Side-chain replacements in a nanobody against HesB

The target is the Fe-S cluster assembly protein HesB from Paenibacillus: MKLEVTERAVACLQGEWGFEPGEFIRVYARYAGGGAEPYVLGIQKERPRGDGRQESTVAGGMTFFIEEGDMWFVQDKKVTIDATGPDIQFVLE

The starting nanobody, numbered sequentially along its chain, is: QVQLVESGGGLVQAGDSLRLSCAASGRIPSQTEMAWFRQAPGKEREFVAAISLSDGSTYYADSVRGRFTISKDNAKNTVNLRMNSLKSEDTAIYYCAALYWTLEVSTKRYVRTLYWGQGTQVTVSS

Predicted structure:
């Protein structure tokens, strides 16, 4: 699995969400309830705390990471963090 | 199409070990990931451990890493969770799950499909 972040996502996070260079952004699986897709990806400001495997990338001076406890959701897919307007989107391929 | 049946739950004391099993039947794609989740009263269902059926890769939640071991038995179509050094916070209903990617015909996009077992209760007393 690989983690990528687009320039649109960086611009959105810094412009709309107020994120700054030097911050750590956790990518995680969260329960969204119901239906065939009960889990979705999310992000939040958080430093790594686990002792398991992780994958990370740097974009806009920010460190994006996903820890082993969330990797089960993405398995071997590439995760791209993108944006449409003020909304962050996750593309799995 | 896939059916999952958990077994092995029960009442144990803190520090004990317990082994959960999940029997899978029906057609199981080779790219399936098998997982255990748990749900304590008043809490959301949370991830515990997963194993890829194709390459055997394992994933653990931080709270169980080093204490729990997930494994598969291809001959019996079972996935097991060995739980050592149990604590009271491990008390929950444990669910087996099968996860695999499905290609949606109309959009040509992969979607995550998830099936649940019925659950088995694990209670850890002090």
């Amino acid at each position: 699995m690989k983690l990528e972040v687009t320039e649109r996502a960086v611009a959105c996070l810094q412009g709309e969400w107020g994120f700054e260079p030097g911050e750590f952004i956790r990518v995680y699986a969260r329960y969204a309830g119901g239906g065939a897709e009960p889990y979705v990806l999310g992000i939040q400001k958080e430093r790594p705390r686990g002792d398991g495997r992780q994958e990370s990338t740097v974009a806009g001076g920010m460190t994006f990471f996903i820890e082993e406890g969330d990797m089960w959701f993405v398995q071997d897919k590439k995760v791209t963090i993108d944006a449409t307007g003020p909304d962050i989107q996750f593309v799995l391929e | 199409q896939v059916q999952l049946v958990e077994s092995g739950g029960g009442l144990v004391q803190a520090g004990d070990s317990l082994r959960l099993s999940c029997a899978a039947s029906g057609r199981i794609p080779s790219q399936t990931e098998m997982a255990w989740f748990r749900q304590a009263p008043g809490k959301e269902r949370e991830f515990v451990a997963a194993i890829s059926l194709s390459d055997g890769s394992t994933y653990y939640a931080d709270s169980v890493r080093g204490r729990f071991t997930i494994s598969k038995d291809n001959a019996k179509n079972t996935v097991n969770l060995r739980m050592n050094s149990l604590k009271s916070e491990d008390t929950a209903i444990y669910y087996c799950a099968a996860l695999y990617w499905t290609l949606e015909v109309s959009t040509k996009r992969y979607v995550r499909t998830l099936y649940w077992g019925q659950g088995t209760q694990v209670t850890v007393s002090s």

All structures and outcomes here come from prediction, and no affinity has been measured.

What happens with Y59L in the starting design? The nanobody's Y59, in CDR2, rests against E68, M71 and W72 in a helix of the target.

Result: computed binding goes down sharply, and the starting design remains the running best. The variant cannot be placed on the target with confidence. Leucine is hydrophobic, but it probably lacks the reach and flat face that let tyrosine cover this stretch of helix.

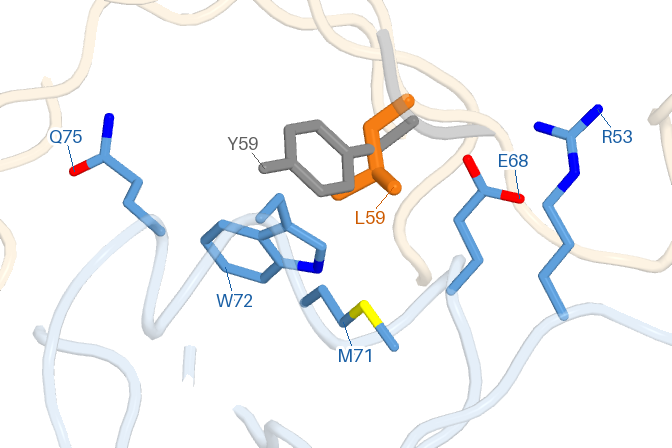
Y59L beside target R53, E68, M71, W72 and Q75, with the old side chain gray, the new one orange and the target's residues blue. Each close-up shows one of several predicted models, with close polar atoms joined by dashes; the text counts only contacts that most of the models share.

How does Y59S fare? Serine puts a small side chain with a hydroxyl where the tyrosine meets target E68, M71 and W72.

Result: this variant is expected to be a much weaker binder and is set aside. No reliable binding arrangement emerges. A hydroxyl so close to the backbone presumably cannot stand in for the packing of a whole ring.

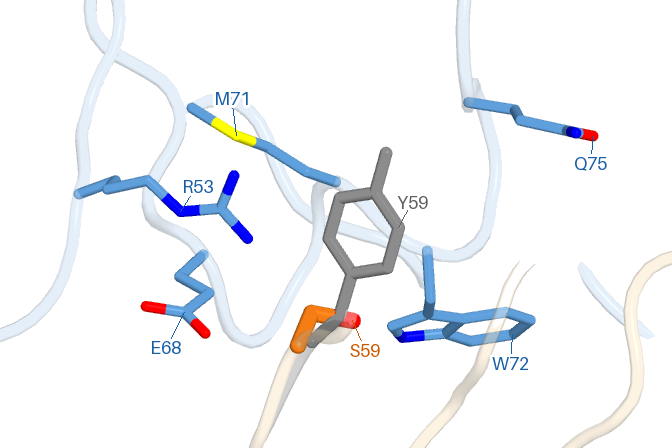
Y59S, overlaid on the earlier design's pose, near target E68, M71 and W72.

What does V111I do? The nanobody's V111, in CDR3, only grazes E37 in a target loop, and isoleucine is one carbon larger.

Result: computed binding is essentially unchanged, so valine stays. I111 does settle against E37, but a little more nonpolar contact with a charged loop residue seems to be worth little.

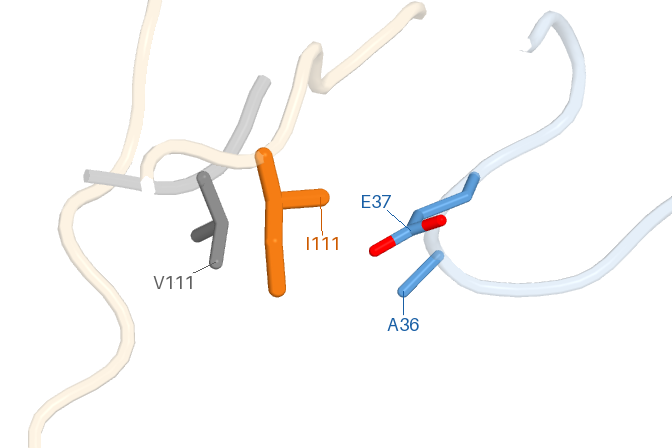
V111I next to target A36 and E37.

Now consider Y59K. What follows when a long, positively charged side chain takes the tyrosine's place against target E68, M71 and W72?

Result: the replacement is computed to be strongly unfavorable and is dropped. The prediction finds no dependable pose. Lysine could in principle pair with E68, but a flexible chain is probably a poor substitute for a ring against M71 and W72.

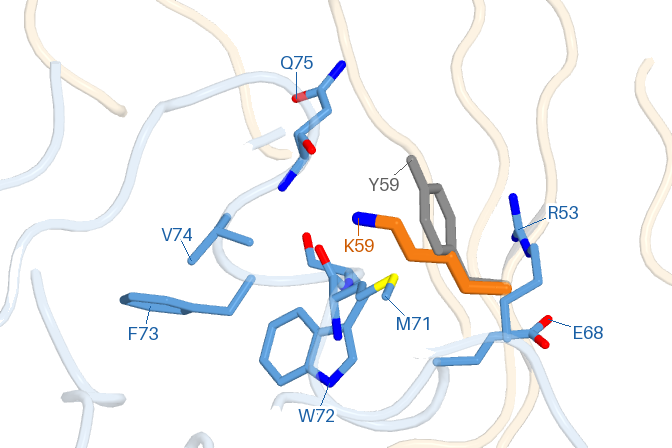
Y59K, superimposed on the earlier design's pose, with target residues including E68, M71 and W72.

What about Y110L? This CDR3 tyrosine makes only glancing contact with the target's K77.

Result: computed binding goes up, and the variant becomes the running best. L110 lightly brushes target K77, L92 and E93, while the nanobody's W101 gains a hydrogen bond to target Q75. A more compact nonpolar side chain may fit better beside L92 and the carbon stretch of K77. Its own contacts are faint, so part of the benefit may come from how the rest of CDR3 settles.

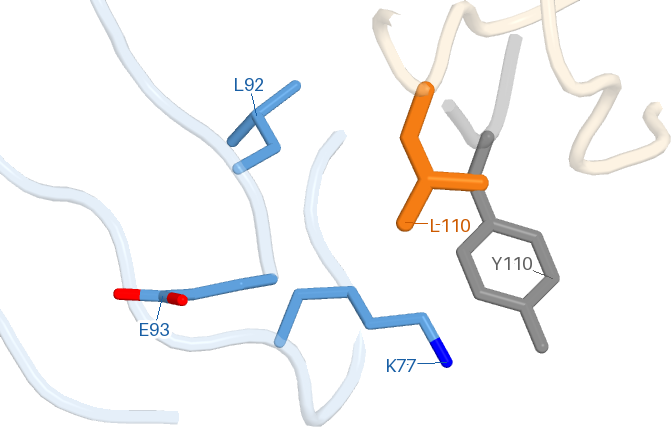
Y110L alongside target K77, L92 and E93.

With L110 in place, what is the effect of R109S? The neighboring CDR3 residue R109 has no lasting contact with the target.

Result: the variant is expected to be a weaker binder, and arginine is retained. S109 makes no lasting contact either. Elsewhere, the nanobody's Y59 gains contact with target Q75, but its W101 and R112 lose their hydrogen bonds to Q75 and its V111 comes away from target E37. This suggests that R109 helps shape CDR3, so that its neighbors meet the target.

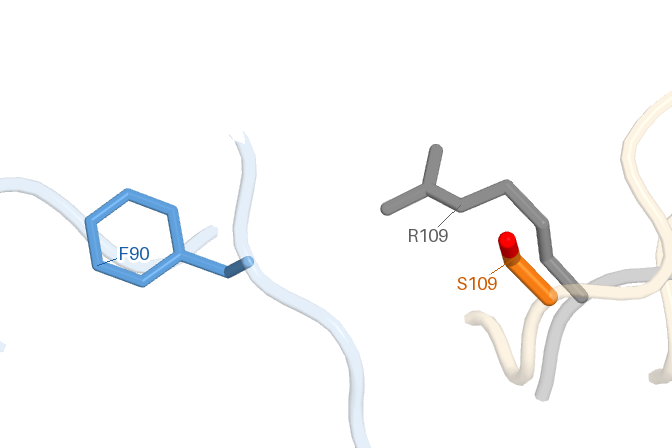
R109S shown with target F90.

Where does S52D lead? The nanobody's S52, in CDR2, lies just within reach of target Q75, and aspartate brings a negative charge.

Result: computed binding drops steeply, and the running best stands. D52 does form a hydrogen bond to Q75, but the nanobody's Y59 loses the contact it has with target R53 in the running best. A carboxylate is costly to pull out of water, and a hydrogen bond to a neutral partner may not repay that cost.

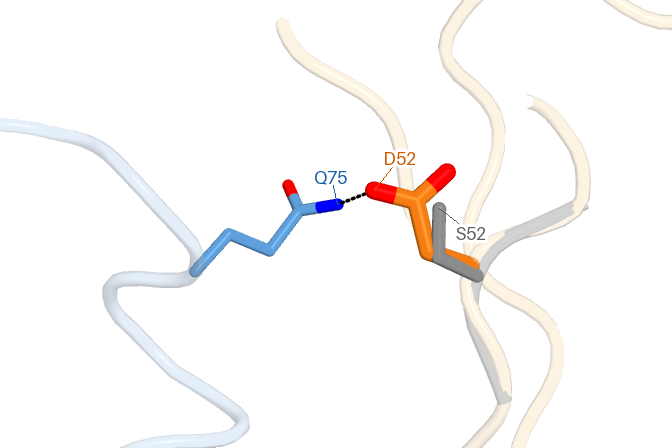
S52D beside target Q75.

What comes of L110N? The leucine skims target K77, L92 and E93, and asparagine is a polar side chain of similar size.

Result: the replacement is computed to be unfavorable, so leucine stays. N110 makes a hydrogen bond to the backbone of target L92. The likely reading is that this spot prefers a nonpolar surface, and that the new bond does little more than replace one the amide could make with water.

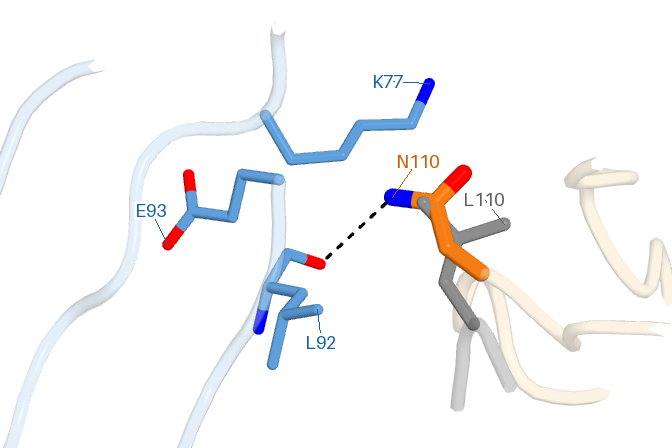
L110N near target K77, L92 and E93.

How does position 52 respond to S52P? Proline puts a rigid, uncharged ring where the serine lightly touches target Q75.

Result: computed binding holds about level, and the replacement is not carried forward. P52 rests against Q75 with no evident gain. Taken with S52D, this suggests that the position tolerates a small neutral residue far more readily than a negative charge.

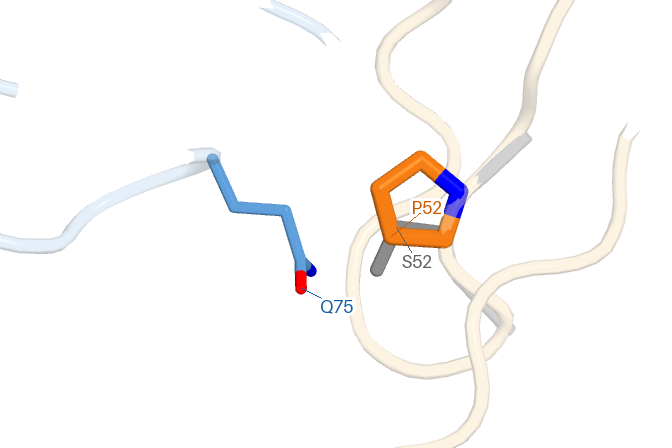
S52P beside target Q75.

And Y59H? In the running best, the nanobody's Y59 lies against target R53 as well as E68, M71 and W72, and histidine offers a different aromatic ring.

Result: a much weaker binder is expected, and tyrosine is kept. The variant has no trustworthy placement on the target. Aromatic character alone appears insufficient, probably because histidine is too small and polar to cover the same surface.

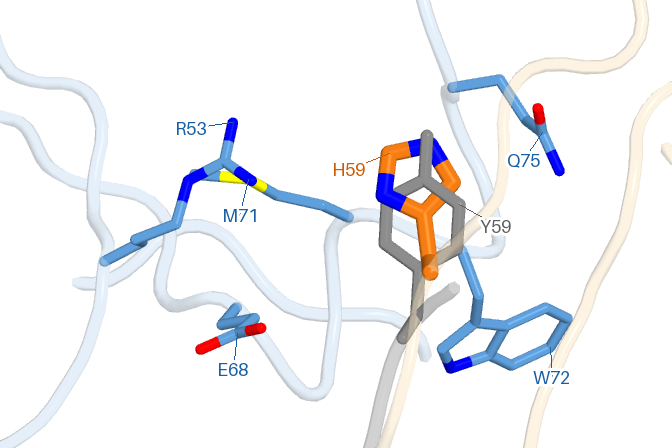
Y59H among target R53, E68, M71, W72 and Q75.

What does R112P bring? The CDR3 residue R112 lies against target F73 and Q75, with hydrogen bonds to Q75 and to the backbone of F73.

Result: computed binding goes up substantially, and this variant, carrying both L110 and P112, is the new running best. P112 nestles against target E37 and F73. The nanobody's L99 now reaches F73 too, its W101 gains a hydrogen bond to the F73 backbone, and its framework residue D62 meets target G50. In exchange, W101 gives up its contact with target V74 and its hydrogen bond to Q75, and V111 leaves target E37. Proline restricts the backbone and offers a compact nonpolar ring, so it plausibly holds CDR3 in a shape that fits around F73. That fit appears to outweigh the hydrogen bonds the arginine made.

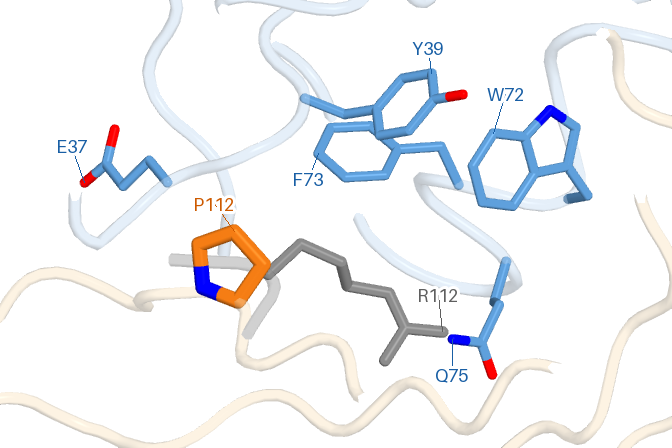
R112P with target E37, Y39, W72, F73 and Q75.

In this new setting, what happens with W101Y? The CDR3 tryptophan lies against target F73, K77 and L92 and has a hydrogen bond to the F73 backbone.

Result: the replacement is computed to be unfavorable and is not adopted. Y101 keeps the hydrogen bond and the contacts with K77 and L92, but no longer packs against F73. The nanobody's Y59 also loses touch with target R53. Tryptophan's larger double ring seems necessary to span the patch from F73 to L92.

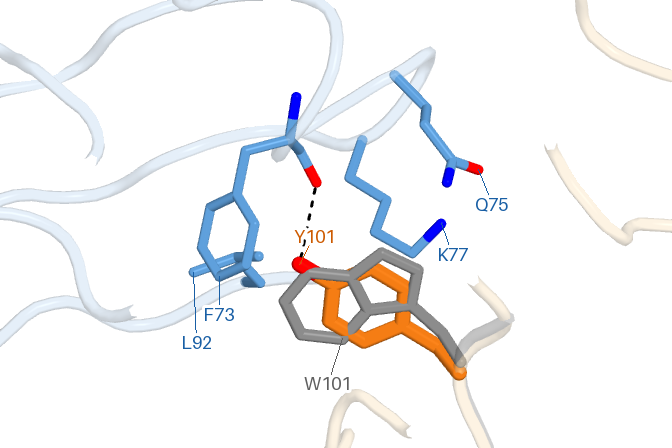
W101Y near target F73, Q75, K77 and L92.

What is the consequence of E33A? The nanobody's E33, in CDR1, leans on target Q75, and alanine trims it to a methyl group.

Result: computed binding goes down, so glutamate remains. A33 only brushes target W72 and Q75. The nanobody's A35 and A50 pick up contact with W72, while its framework residue W116 parts from target Y39. The shorter side chain may let the nanobody shift toward W72 at the expense of contacts elsewhere.

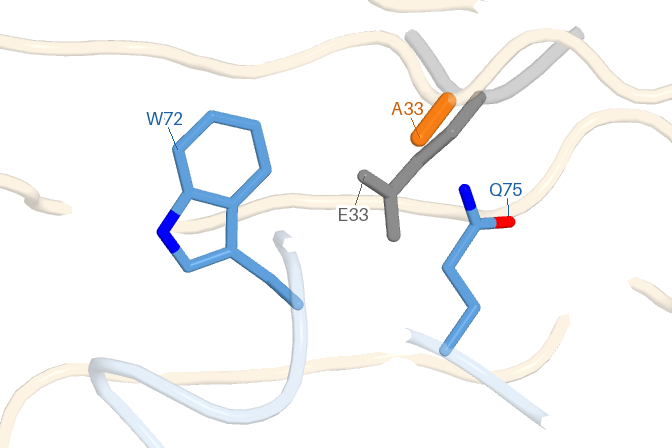
E33A next to target W72 and Q75.

How does P112L compare with the running best? Leucine puts a larger, more flexible nonpolar residue where the proline meets target E37 and F73.

Result: this variant is expected to be a far weaker binder, and proline stays. No convincing pose is found. Since both arginine and leucine fall well short of proline, its compact shape and backbone constraint probably matter more than hydrophobicity alone.

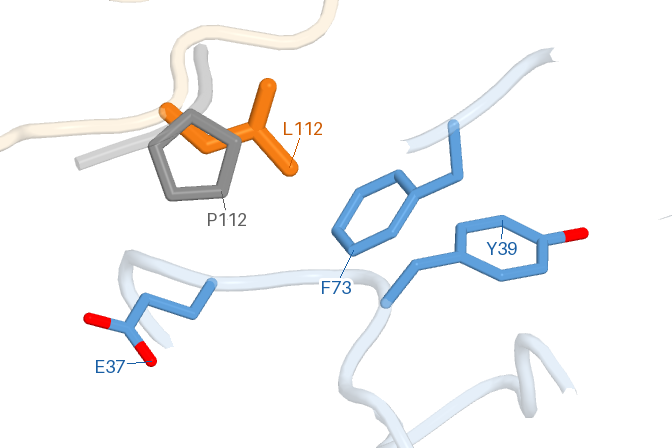
P112L, laid over the earlier design's pose, near target E37, Y39 and F73.

What of L110R? In the running best, the nanobody's L110 sits against target K77 and E93, one positively charged and the other negatively.

Result: the replacement is computed to be highly unfavorable and is discarded. R110 has only faint contact with target L92 and E93, forms no salt bridge, and loses the packing against K77. Repulsion from K77 may contribute. Across tyrosine, asparagine and arginine, the comparison points to a medium-sized nonpolar side chain as the best fit.

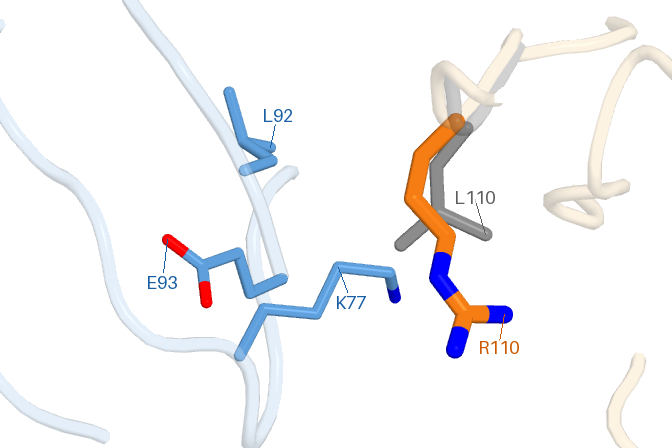
L110R alongside target K77, L92 and E93.

What does Y59T do? Threonine offers a short, branched side chain with a hydroxyl where the tyrosine covers target R53, E68, M71 and W72.

Result: computed binding falls a long way, and the running best is unchanged. T59 retains only the contact with E68, and the nanobody shifts on the target. Its A35 and A97 now meet target W72, and its F37 trades target Y39 for F73. The backbone hydrogen bonds from nanobody T58 to target R53 and from nanobody Y60 to target E68 both disappear. The tyrosine ring therefore seems to keep the neighboring backbone aligned with the target, besides supplying contacts of its own.

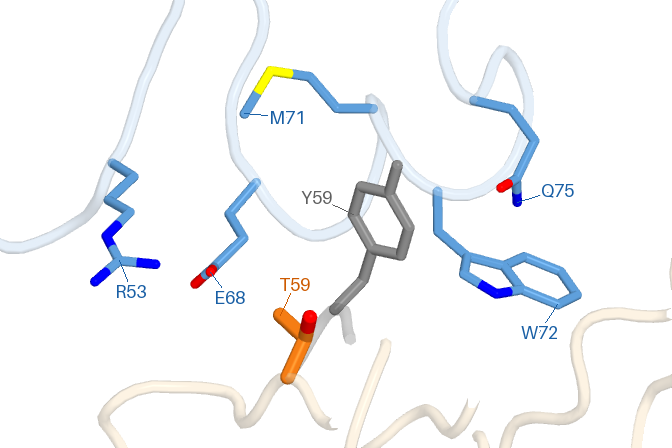
Y59T among target R53, E68, M71, W72 and Q75.

What follows from W101R? Arginine is long and can donate hydrogen bonds, and it replaces the tryptophan that bonds to the target's F73 backbone and rests on F73, K77 and L92.

Result: the variant is expected to bind much more weakly and is left behind. Its position on the target cannot be predicted with confidence. Arginine probably cannot reproduce the broad nonpolar face of tryptophan, and it would bring a positive charge close to K77.

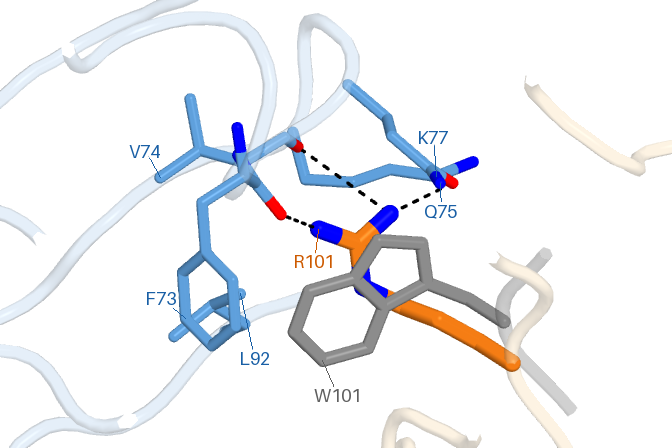
W101R with target F73, V74, Q75, K77 and L92.

What happens with Q31L? This CDR1 glutamine makes no persistent contact with the target, and leucine is a nonpolar side chain of similar bulk.

Result: computed binding goes down markedly, so glutamine is kept. L31 also stays clear of the target, and the nanobody's W116 loses its contact with target Y39. An indirect effect on loop shape is possible, but the contacts do not explain so large a drop.

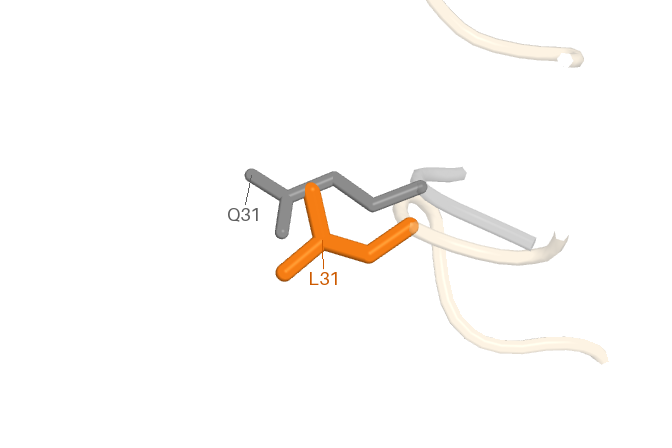
Q31L, with no target residue near enough to be drawn.

How does W101D fare? Aspartate places a short, negatively charged side chain where the tryptophan lies against target F73, K77 and L92 and bonds to the F73 backbone.

Result: the replacement is computed to be very unfavorable and is not kept. No credible pose emerges. Any attraction to K77 apparently cannot make up for the missing ring. With either charge faring badly and tyrosine costing less, the position seems to call for a large aromatic surface.

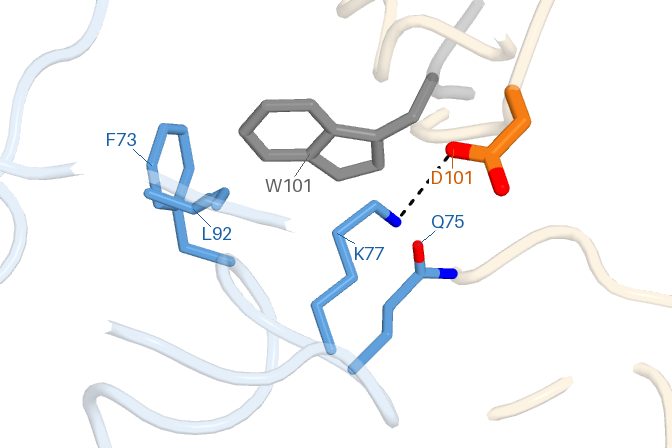
W101D near target F73, Q75, K77 and L92.

The best design overall carries Y110L and R112P. It has a confidently predicted interface and is expected to be a much stronger binder than the starting nanobody.

Its sequence is: QVQLVESGGGLVQAGDSLRLSCAASGRIPSQTEMAWFRQAPGKEREFVAAISLSDGSTYYADSVRGRFTISKDNAKNTVNLRMNSLKSEDTAIYYCAALYWTLEVSTKRLVPTLYWGQGTQVTVSS

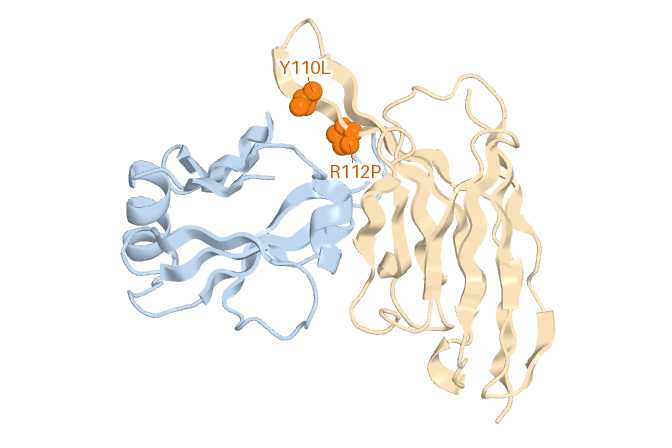
The whole final complex, with the target pale blue, the nanobody pale orange and the side chains that differ from the start as orange spheres.

What, then, does HesB want from a binder? The predictions favor broad aromatic packing on and around the target helix that carries E68, M71, W72 and F73. On the nanobody, that means tyrosine at 59, covering target R53, E68, M71 and W72, and tryptophan at 101, spanning target F73, K77 and L92. In CDR3 they also favor proline at 112, against target E37 and F73, and a medium-sized nonpolar residue such as leucine at 110, beside target K77 and E93. Glutamate is preferred to alanine at 33, next to target Q75.

Other nanobody positions support the modelled interface, though no variant tests them. F37, F47, L99, L114 and W116 together supply nonpolar packing around target P38, Y39, G69, W72 and F73. T58 and Y60 make backbone hydrogen bonds to target R53 and E68, and R65 forms salt bridges with target D51 and E68. The nanobody's D62 sits close to the like charges of target D51 and E67, at an unknown cost.

The predictions argue against smaller or charged residues at nanobody positions 59 and 101, polar or charged ones at 110, a negative charge at 52, and long flexible side chains at 112. They also favor leaving Q31 and R109 alone, even though neither holds on to the target. On this surface, the computed gains go with close nonpolar fit and what looks like a well-shaped CDR3, and an added hydrogen bond is no guarantee of either.